Target, translation initiation factor IF-3 from Planctomycetota (possibly a single domain of it): MSEQTKYRVIDRPGPGEVRLIDEEGQQVGVLGRSEALDLATDRDLDLVELNPNTDPPLCKLMDYGKFKYDQSKNAKQTQKVRKVKEVKLRPKTEKHDFDVKLKRARKFIEEGHKVLVTMVYRGREQRHPEIGREVLLRFFEEMEDLAKMEREPLQEARNRMAMVLAKKK

Starting binder, a nanobody (VHH) of 118 residues: QVQLVETGGGLVQPGGSLKLSCAASGSTSSIITMGWYRQAPGKQRELVATMTSGGVTYSEDSVKGRFTISRDNAKNTVYLQMNSLKPEDTAVYYCNAGLRGGGGDRYWGQGTQVTVSS

A model of the two together, with the target as the first chain:
């Protein structure tokens, strides 16, 4: 994981010029350093130096405290371990049990996990894999509002067919 | 309630093409999937192709590359373009729809006959 980006905040007036970008991302132009600082102060923002190596240096108006907070929050979120959770179904899963399993799978997706949805066949059910495949497809159809099909239903063993669901971007 | 009306079936020679249409009416805003099933004489109904409201499609291996499912959202209509037809494609083709919260339940059209014969 790369380190958090740190920029210099210009908090003192002085000589020289800066190339200024406003808080909306629009180029204001080349201004005196003190003039740019006054503009930042007037808008209750910070004058932040994005690139000191240009001439004049590239600067932006922003709430630097908020920027650092947002950057720190995003870094912690990317460290969260995501797991693959399994939900099991039968070819003849009744509507109530289907809905219970669906609610569980939706919760896992909302929490950022991937969901392995496994159809388990027993006995004579193994002779009719198409029935379980239809149930798996129906399960995905009920989840398409928040999940994508990362892997289509695939027969993994004589008694098992599975698909993988993941959170939509 | 949803009503489904199929059109486009008929008699065609092997290698020919047909395009089936299924128009949905009624409470169509709750539809989350539409698709096609078929049932040949003496056989069980089988899935042919489906399309979700988000545009995700699935087709059975036996028809992949030959049949294409598509939709016209403005007309609440789903289509099945059937190319390179074979005698084993002969069946009654049923349109179906799944509604949000319906579990495994499906609404069905009346069916349209497709016959592939010399």
């Amino acid at each position: 994981m790369s380190e958090q980006t740190k920029y210099r905040v210009i908090d003192r007036p002085g000589p020289g010029e800066v190339r200024l970008i406003d808080e909306e991302g629009q180029q204001v132009g080349v201004l005196g350093r003190s003039e740019a600082l006054d503009l930042a102060t007037d808008r209750d923002l910070d004058l932040v130096e994005l690139n000191p190596n240009t001439d004049p240096p590239l600067c932006k108006l922003m709430d630097y405290g908020k920027f650092k907070y947002d950057q720190s929050k995003n870094a912690k979120q990317t460290q969260k371990v995501r797991k693959v959770k399994e939900v099991k179904l039968r070819p003849k899963t009744e509507k109530h049990d289907f809905d219970v399993k669906l609610k569980r799978a939706r919760k896992f997706i909302e929490e950022g996990h991937k969901v392995l949805v496994t159809m388990v066949y027993r006995g004579r059910e193994q002779r009719h894999p198409e029935i379980g495949r239809e149930v798996l497809l129906r399960f995905f159809e009920e989840m398409e509002d928040l999940a994508k099909m990362e892997r289509e239903p695939l027969q993994e063993a004589r008694n098992r067919m599975a698909m993988v669901l993941a959170k939509k971007k | 309630q949803v009503q489904l009306v199929e059109t486009g079936g008929g008699l065609v020679q092997p290698g020919g093409s047909l395009k089936l249409s299924c128009a949905a009416s009624g409470s169509t805003s709750s539809i989350i999937t539409m698709g096609w099933y078929r049932q040949a004489p003496g056989k069980q109904r089988e899935l042919v192709a489906t399309m979700t409201s988000g545009g995700v499609t699935y087709s059975e291996d036996s028809v992949k590359g030959r049949f294409t499912i598509s939709r016209d959202n403005a007309k609440n209509t789903v289509y099945l373009q059937m190319n390179s037809l074979k005698p084993e494609d002969t069946a009654v083709y049923y349109c179906n729809a799944g509604l949000r919260g319906g579990g495994g339940d499906r609404y069905w059209g009346q069916g349209t006959q497709v016959t592939v014969s010399s």

The site is mostly helical. It includes the target's charged K95, R106, E130, R133, E134, R138, E141, E142 and E144 and its nonpolar F98, V135, L137 and F140, along with T93 and D145 in loops. Residues are numbered sequentially along each chain, with no antibody numbering scheme.

Every structure and outcome here is a prediction, untested by experiment. Each variant is built from the reference, meaning the best design so far, and compared with it. All mutations are in the binder. The first reference is the starting nanobody, which cannot be placed on the target with confidence.

## G104V

Should I expect G104V, in CDR3, to leave predicted binding intact, or change it?

Change it, for the better. With glycine here there is no reliable model of the complex, whereas V104 settles against the target's F98 and V135. Valine's branched hydrocarbon side chain suits these nonpolar neighbours and probably gives the loop an anchor. It may also stiffen what was a flexible run of four glycines. G104V is carried forward, and this variant becomes the reference.

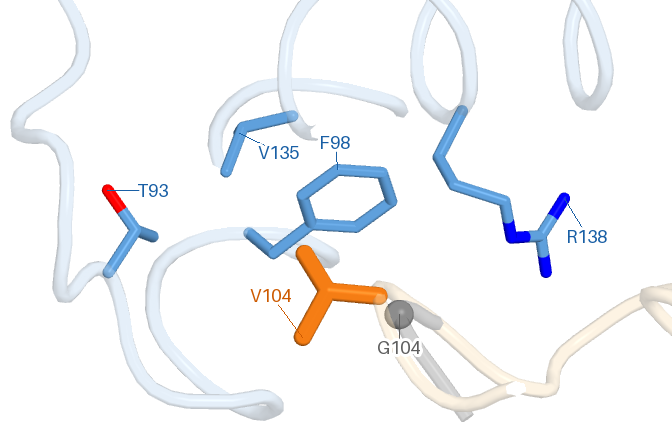
G104V near the target's T93, F98, V135 and R138, with the old side chain in gray, the new one in orange and target residues in blue. Throughout, dashed lines are the polar contacts of just the one model drawn; the description keeps to bonds found in a majority of the models.

## T50D and L99F

Is the variant with T50D in CDR2 and L99F in CDR3 predicted to be affinity-enhancing, affinity-reducing or neutral?

Affinity-reducing. In the reference, T50 just grazes the target's E141, and the backbone of L99 hydrogen-bonds to the target's R138. The variant has no dependable pose. Aspartate would put a negative charge near E141, while a bulky phenylalanine might shift the backbone that meets R138. Either could be responsible, since they change together. Neither is kept.

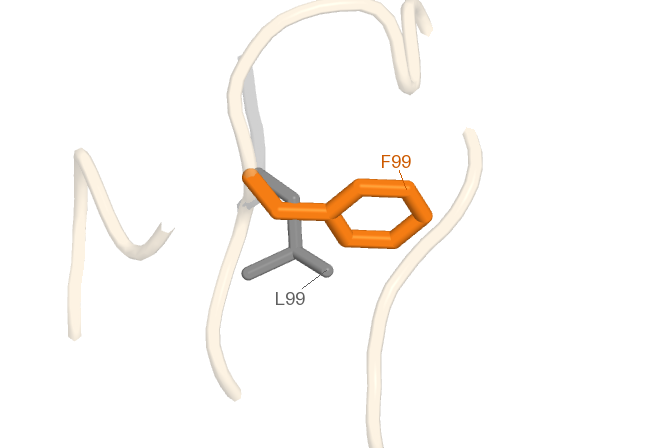
L99F, with no target residue close enough to be drawn.

## G103Q

In the model, does G103Q in CDR3 favour binding or disfavour it?

It strongly disfavours it. G103 makes a backbone hydrogen bond to the target's R138, and with glutamine the binder can no longer be placed reliably. Glycine fits tight spaces and adopts backbone angles that other residues find costly, so the loop may need one of these properties to reach R138. The reference keeps G103.

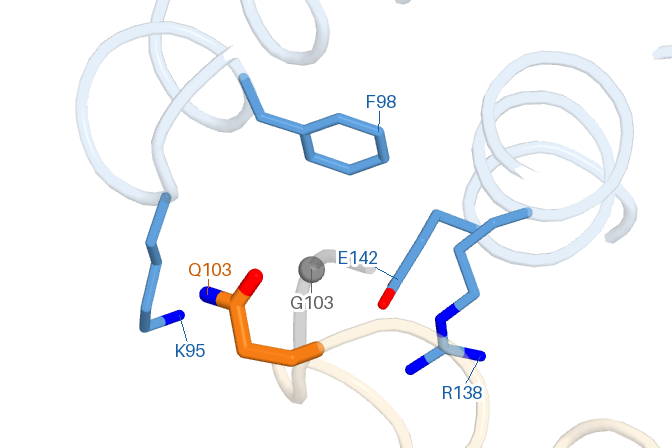
G103Q with the target's K95, F98, R138 and E142.

## G101L and R106H

Would G101L and R106H, both in CDR3, tighten or loosen the predicted grip on the target?

Loosen it, by a lot. The backbone of G101 hydrogen-bonds to the target's K95 and E142. The binder's R106 forms a salt bridge with the target's E141 and lies against its R138, despite their shared positive charge. With the two mutations, the pose becomes uncertain.

Histidine is shorter than arginine and mostly uncharged, so it is a poor substitute in a salt bridge. Leucine, meanwhile, brings nonpolar bulk to a charged area. The blame cannot be divided between them, and both are dropped.

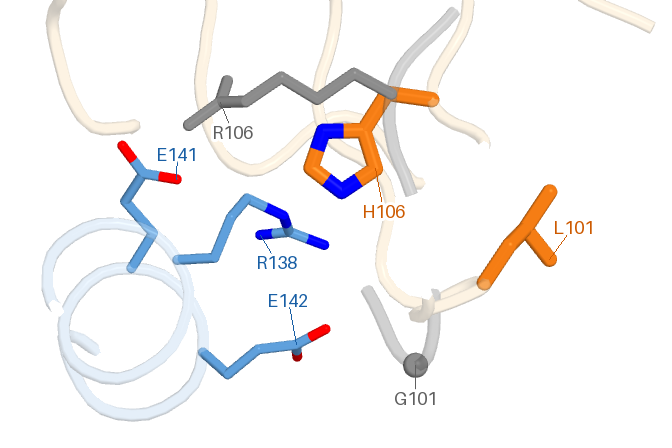
R106H and G101L laid onto the earlier design's pose, with the target's R138, E141 and E142.

## R100V

How would you categorise the computed effect of R100V in CDR3: affinity-enhancing, affinity-reducing or affinity-neutral?

Strongly affinity-reducing. R100 only brushes the target's E142 and D145, yet the valine variant yields no trustworthy pose. Such light contacts do not explain so large a loss. Arginine may offer longer-range attraction to these acidic residues, or a branched valine may alter the shape of the loop. R100 stays.

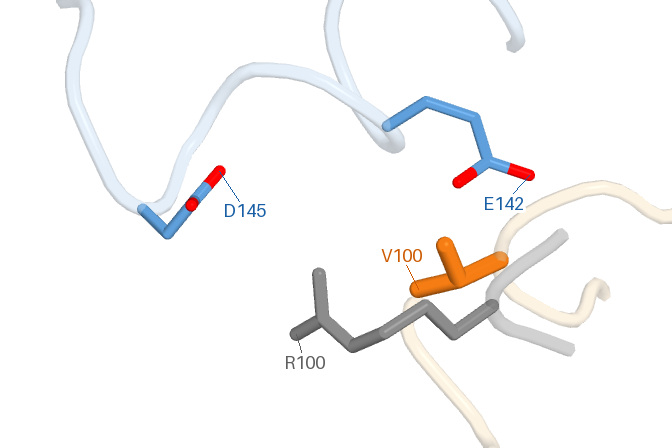
R100V laid onto the earlier design's pose, with the target's E142 and D145.

## T33H

Should I expect T33H, in CDR1, to change modelled binding or leave it intact?

Change it, for the worse. T33 rests against the target's E141 and hydrogen-bonds to it, and H33 does the same, so the contacts alone do not account for the decline. One possibility is that the larger imidazole ring fits less comfortably beside E141. The reference retains threonine.

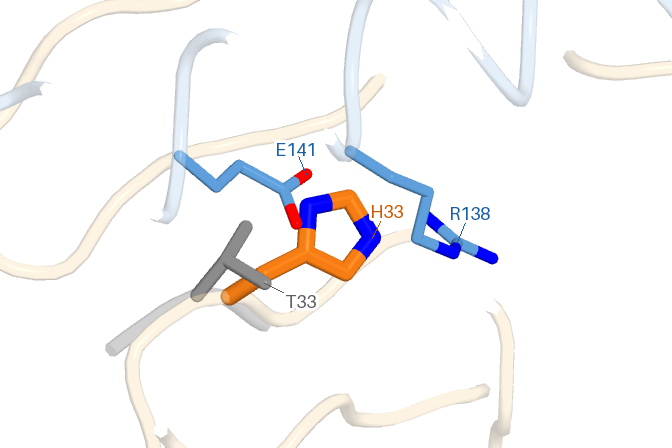
T33H with the target's R138 and E141.

## G103P

How would you classify G103P in CDR3: is it expected to enhance affinity, reduce it or be neutral?

It is expected to reduce affinity sharply. The backbone hydrogen bond from G103 to the target's R138 gives way to a complex that cannot be modelled with confidence. Proline restricts the backbone and has no amide hydrogen, but glutamine fares badly here too. The simpler inference is that this position needs glycine's small size or flexibility. The mutation is discarded.

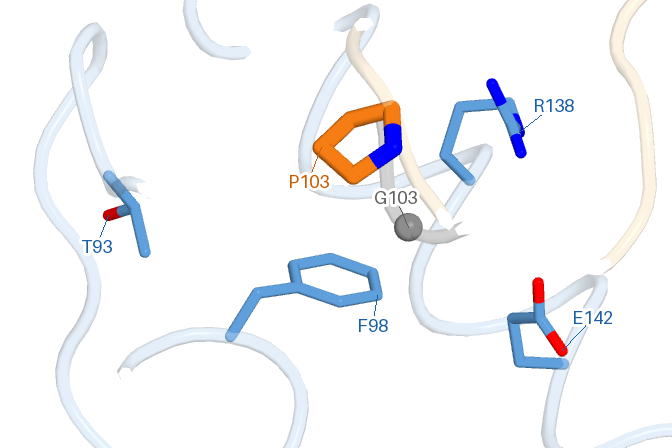
G103P with the target's T93, F98, R138 and E142.

## L99Q and G103E

Do L99Q and G103E, together in CDR3, favour or disfavour predicted binding?

They disfavour it heavily. Both original residues hydrogen-bond to the target's R138 through their backbones, and the variant has no convincing pose. A glutamate near an arginine might look attractive, but it offers no rescue here. The result agrees with the other replacements of G103, although L99Q may also contribute. The reference is unchanged.

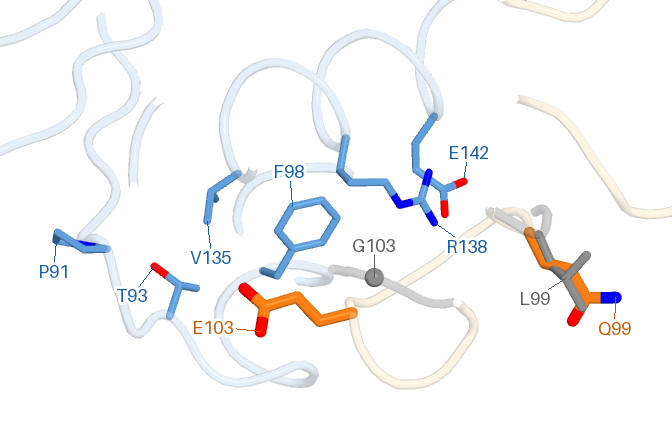
G103E and L99Q laid onto the earlier design's pose, with the target's P91, T93, F98, V135, R138 and E142.

## G102V

Would G102V in CDR3 tighten or loosen the modelled grip?

Neither, likely. The backbone hydrogen bond from G102 to the target's E142 is lost, and V102 makes only glancing contact with the target's K95, R138 and E142. Elsewhere, the binder's R100 gains a salt bridge with E142, which may offset the loss. Position 102 appears to have room for a side chain, though a nonpolar one has little to gain among these charges. The mutation is not adopted.

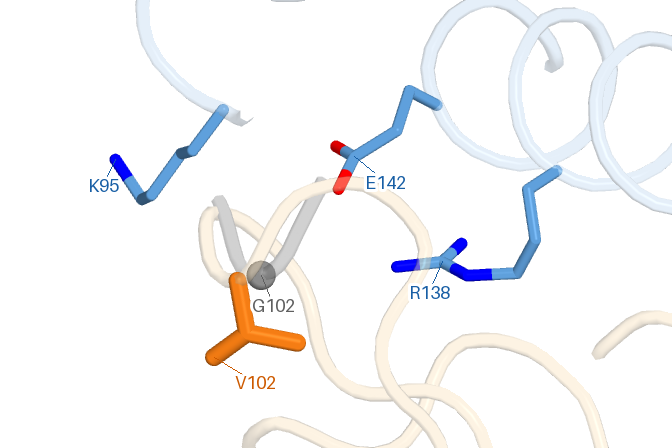
G102V with the target's K95, R138 and E142.

## G101N

Which category fits the prediction for G101N in CDR3: affinity-enhancing, affinity-reducing or affinity-neutral?

Affinity-neutral. N101 preserves the backbone hydrogen bonds that G101 makes to the target's K95 and E142. Asparagine is polar and tolerates some of the unusual backbone angles typical of glycine, which may be why it fits. It adds no new contact, and the reference keeps G101.

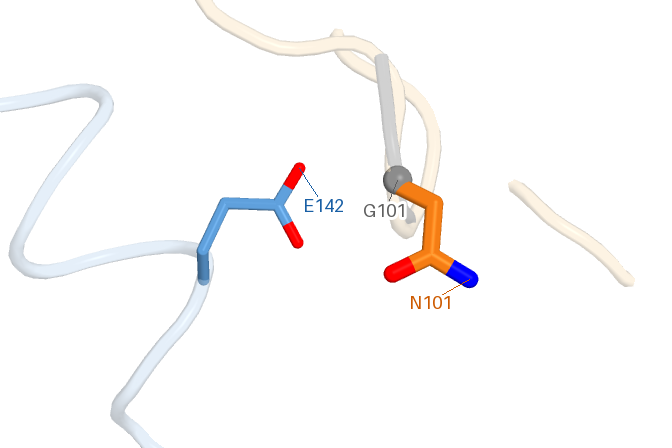
G101N with the target's E142.

## G102E

Should I expect G102E, in CDR3, to leave computed binding intact, or change it?

Leave it more or less intact. Like valine, glutamate gives up the backbone hydrogen bond to the target's E142 and only skims its K95, R138 and E142. It forms no salt bridge with either basic residue, perhaps because the acidic E142 is also near. The binder's Y58 loses its contact with the target's E152, at little apparent cost. G102E is not carried forward.

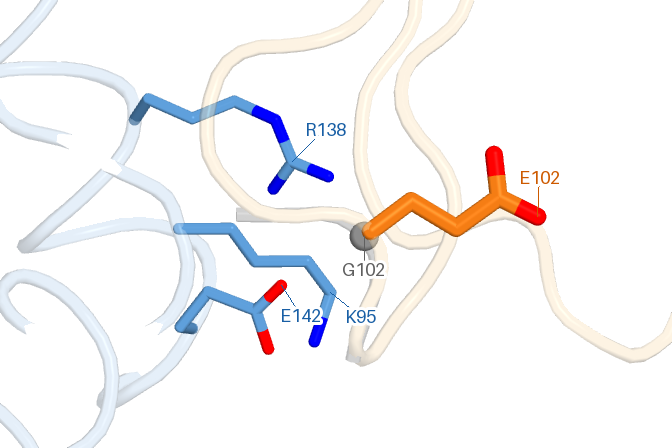
G102E with the target's K95, R138 and E142.

## L99P and G102P

Is the variant with L99P and G102P in CDR3 predicted to be affinity-enhancing, affinity-reducing or neutral?

Affinity-reducing, and markedly so. In the reference, the backbone of L99 hydrogen-bonds to the target's R138, and that of G102 to its E142. With prolines, no reliable pose emerges. Losing the bond at 102 is tolerated with valine or glutamate, so the likelier causes are the loss of L99, a loop distorted by proline, or both. Neither mutation is retained.

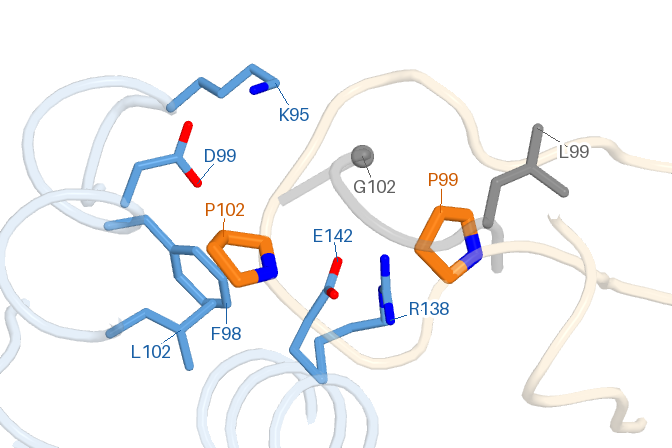
G102P and L99P laid onto the earlier design's pose, with the target's K95, F98, D99, L102, R138 and E142.

## T33W

Is T33W in CDR1 predicted to favour binding or disfavour it?

To disfavour it, by a wide margin. Threonine packs and hydrogen-bonds against the target's E141, whereas tryptophan leaves the binder's placement in doubt. Taken with the milder setback from histidine, this suggests that space beside E141 is limited. The reference stands.

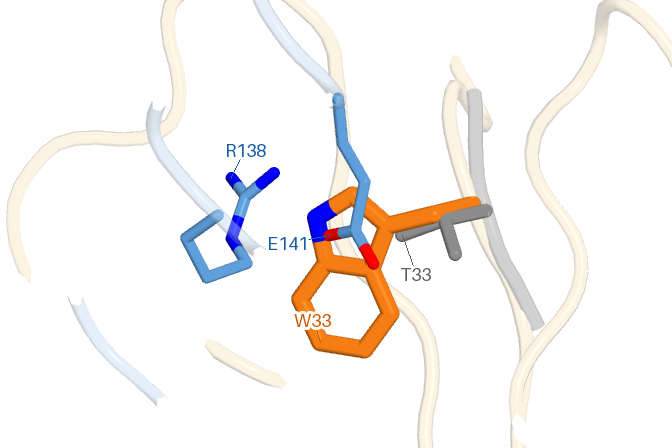
T33W laid onto the earlier design's pose, with the target's R138 and E141.

## T33F

Would T33F in CDR1 tighten or loosen the computed hold on the target?

Loosen it greatly. Again, the snug, hydrogen-bonded contact between T33 and the target's E141 is replaced by an uncertain pose. Phenylalanine is bulky and has no polar group to offer a carboxylate. Since histidine and tryptophan can donate hydrogen bonds and also fare worse than threonine, size seems the common problem. T33F is set aside.

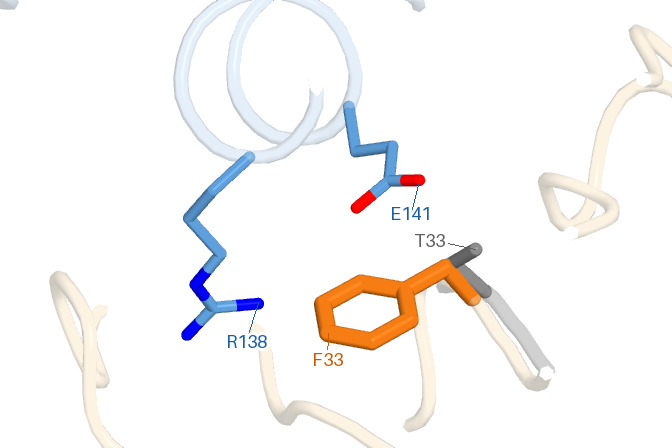
T33F with the target's R138 and E141.

## T33A and G102S

How would you categorise T33A in CDR1 with G102S in CDR3: predicted to enhance affinity, reduce it or be neutral?

Predicted to enhance it substantially. A33 still packs against the target's E141, though without threonine's hydrogen bond. At 102, the backbone bond to the target's E142 is exchanged for a hydrogen bond from serine to the target's R138. Elsewhere, the binder's T52 gains packing against the target's F140, and its Y58 loses contact with the target's E152. The binder's R106 also sheds its close like-charge approach to R138.

Alanine may let the binder sit more comfortably, while serine's small hydroxyl suits a neighbouring arginine. Neither mutation is tested alone, so the credit belongs to the pair. Both are carried forward.

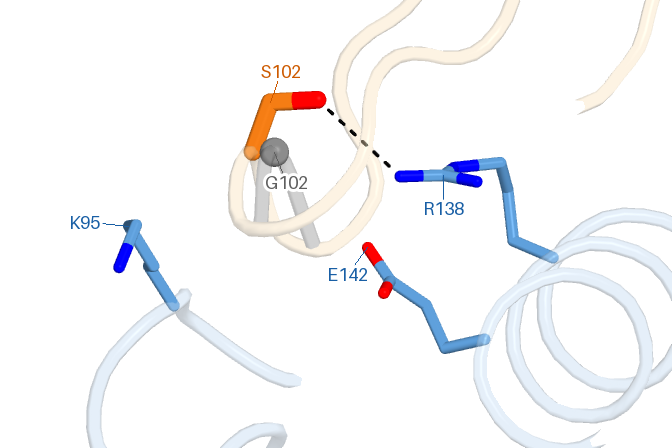
G102S with the target's K95, R138 and E142.

## The resulting design

The best design overall combines T33A, G102S and G104V. Its predicted binding is far better than that of the starting nanobody, and its interface is modelled with moderate confidence.

Final sequence: QVQLVETGGGLVQPGGSLKLSCAASGSTSSIIAMGWYRQAPGKQRELVATMTSGGVTYSEDSVKGRFTISRDNAKNTVYLQMNSLKPEDTAVYYCNAGLRGSGVDRYWGQGTQVTVSS

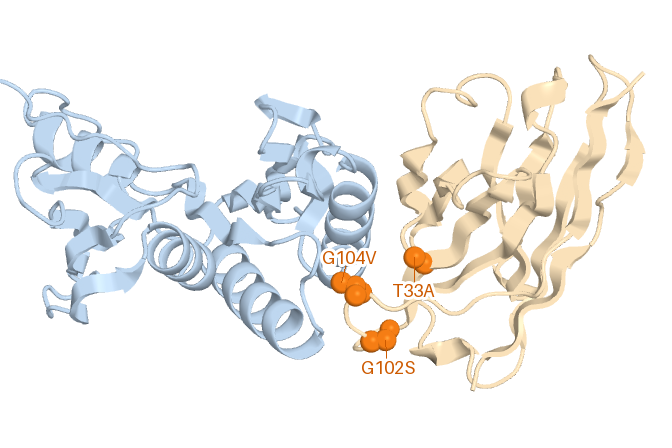
The whole final complex, with the target in pale blue, the binder in pale orange and the side chains that differ from the start as orange spheres.

## What this target wants from a binder

The predictions favour a CDR3 that combines a nonpolar anchor with close polar contacts. The binder's V104 covers the target's F98 and V135. The target's R138 is the hub, hydrogen-bonded by the backbones of L99 and G103 and by S102, while the backbone of G101 reaches its K95 and E142.

Glycine is favoured at 103, and glycine or asparagine serves at 101. Position 102 is more permissive, with small, polar serine in the best design. Arginine is worth keeping at 100, even though it ends up near the target's own R106. The binder's R106 supplies the salt bridge to E141, and both it and L99 are best left alone, although each is changed only alongside another mutation.

In CDR1, the models favour a small residue at 33 against the target's E141, with I32 packing on E141 and E142. In CDR2, T52 and V56 cover the target's F140, T52 and the G54 backbone hydrogen-bond to its E144, and Y58 lies against its R133 and L137. The framework's Y37 meets the target's E134. Apart from 33, these positions are never varied, so their preferences remain open.

The predictions argue against rings at 33, replacing G103, valine at 100 and prolines in the contacting stretch of CDR3. With less certainty, they also discourage an acidic residue at 50, next to the target's E141.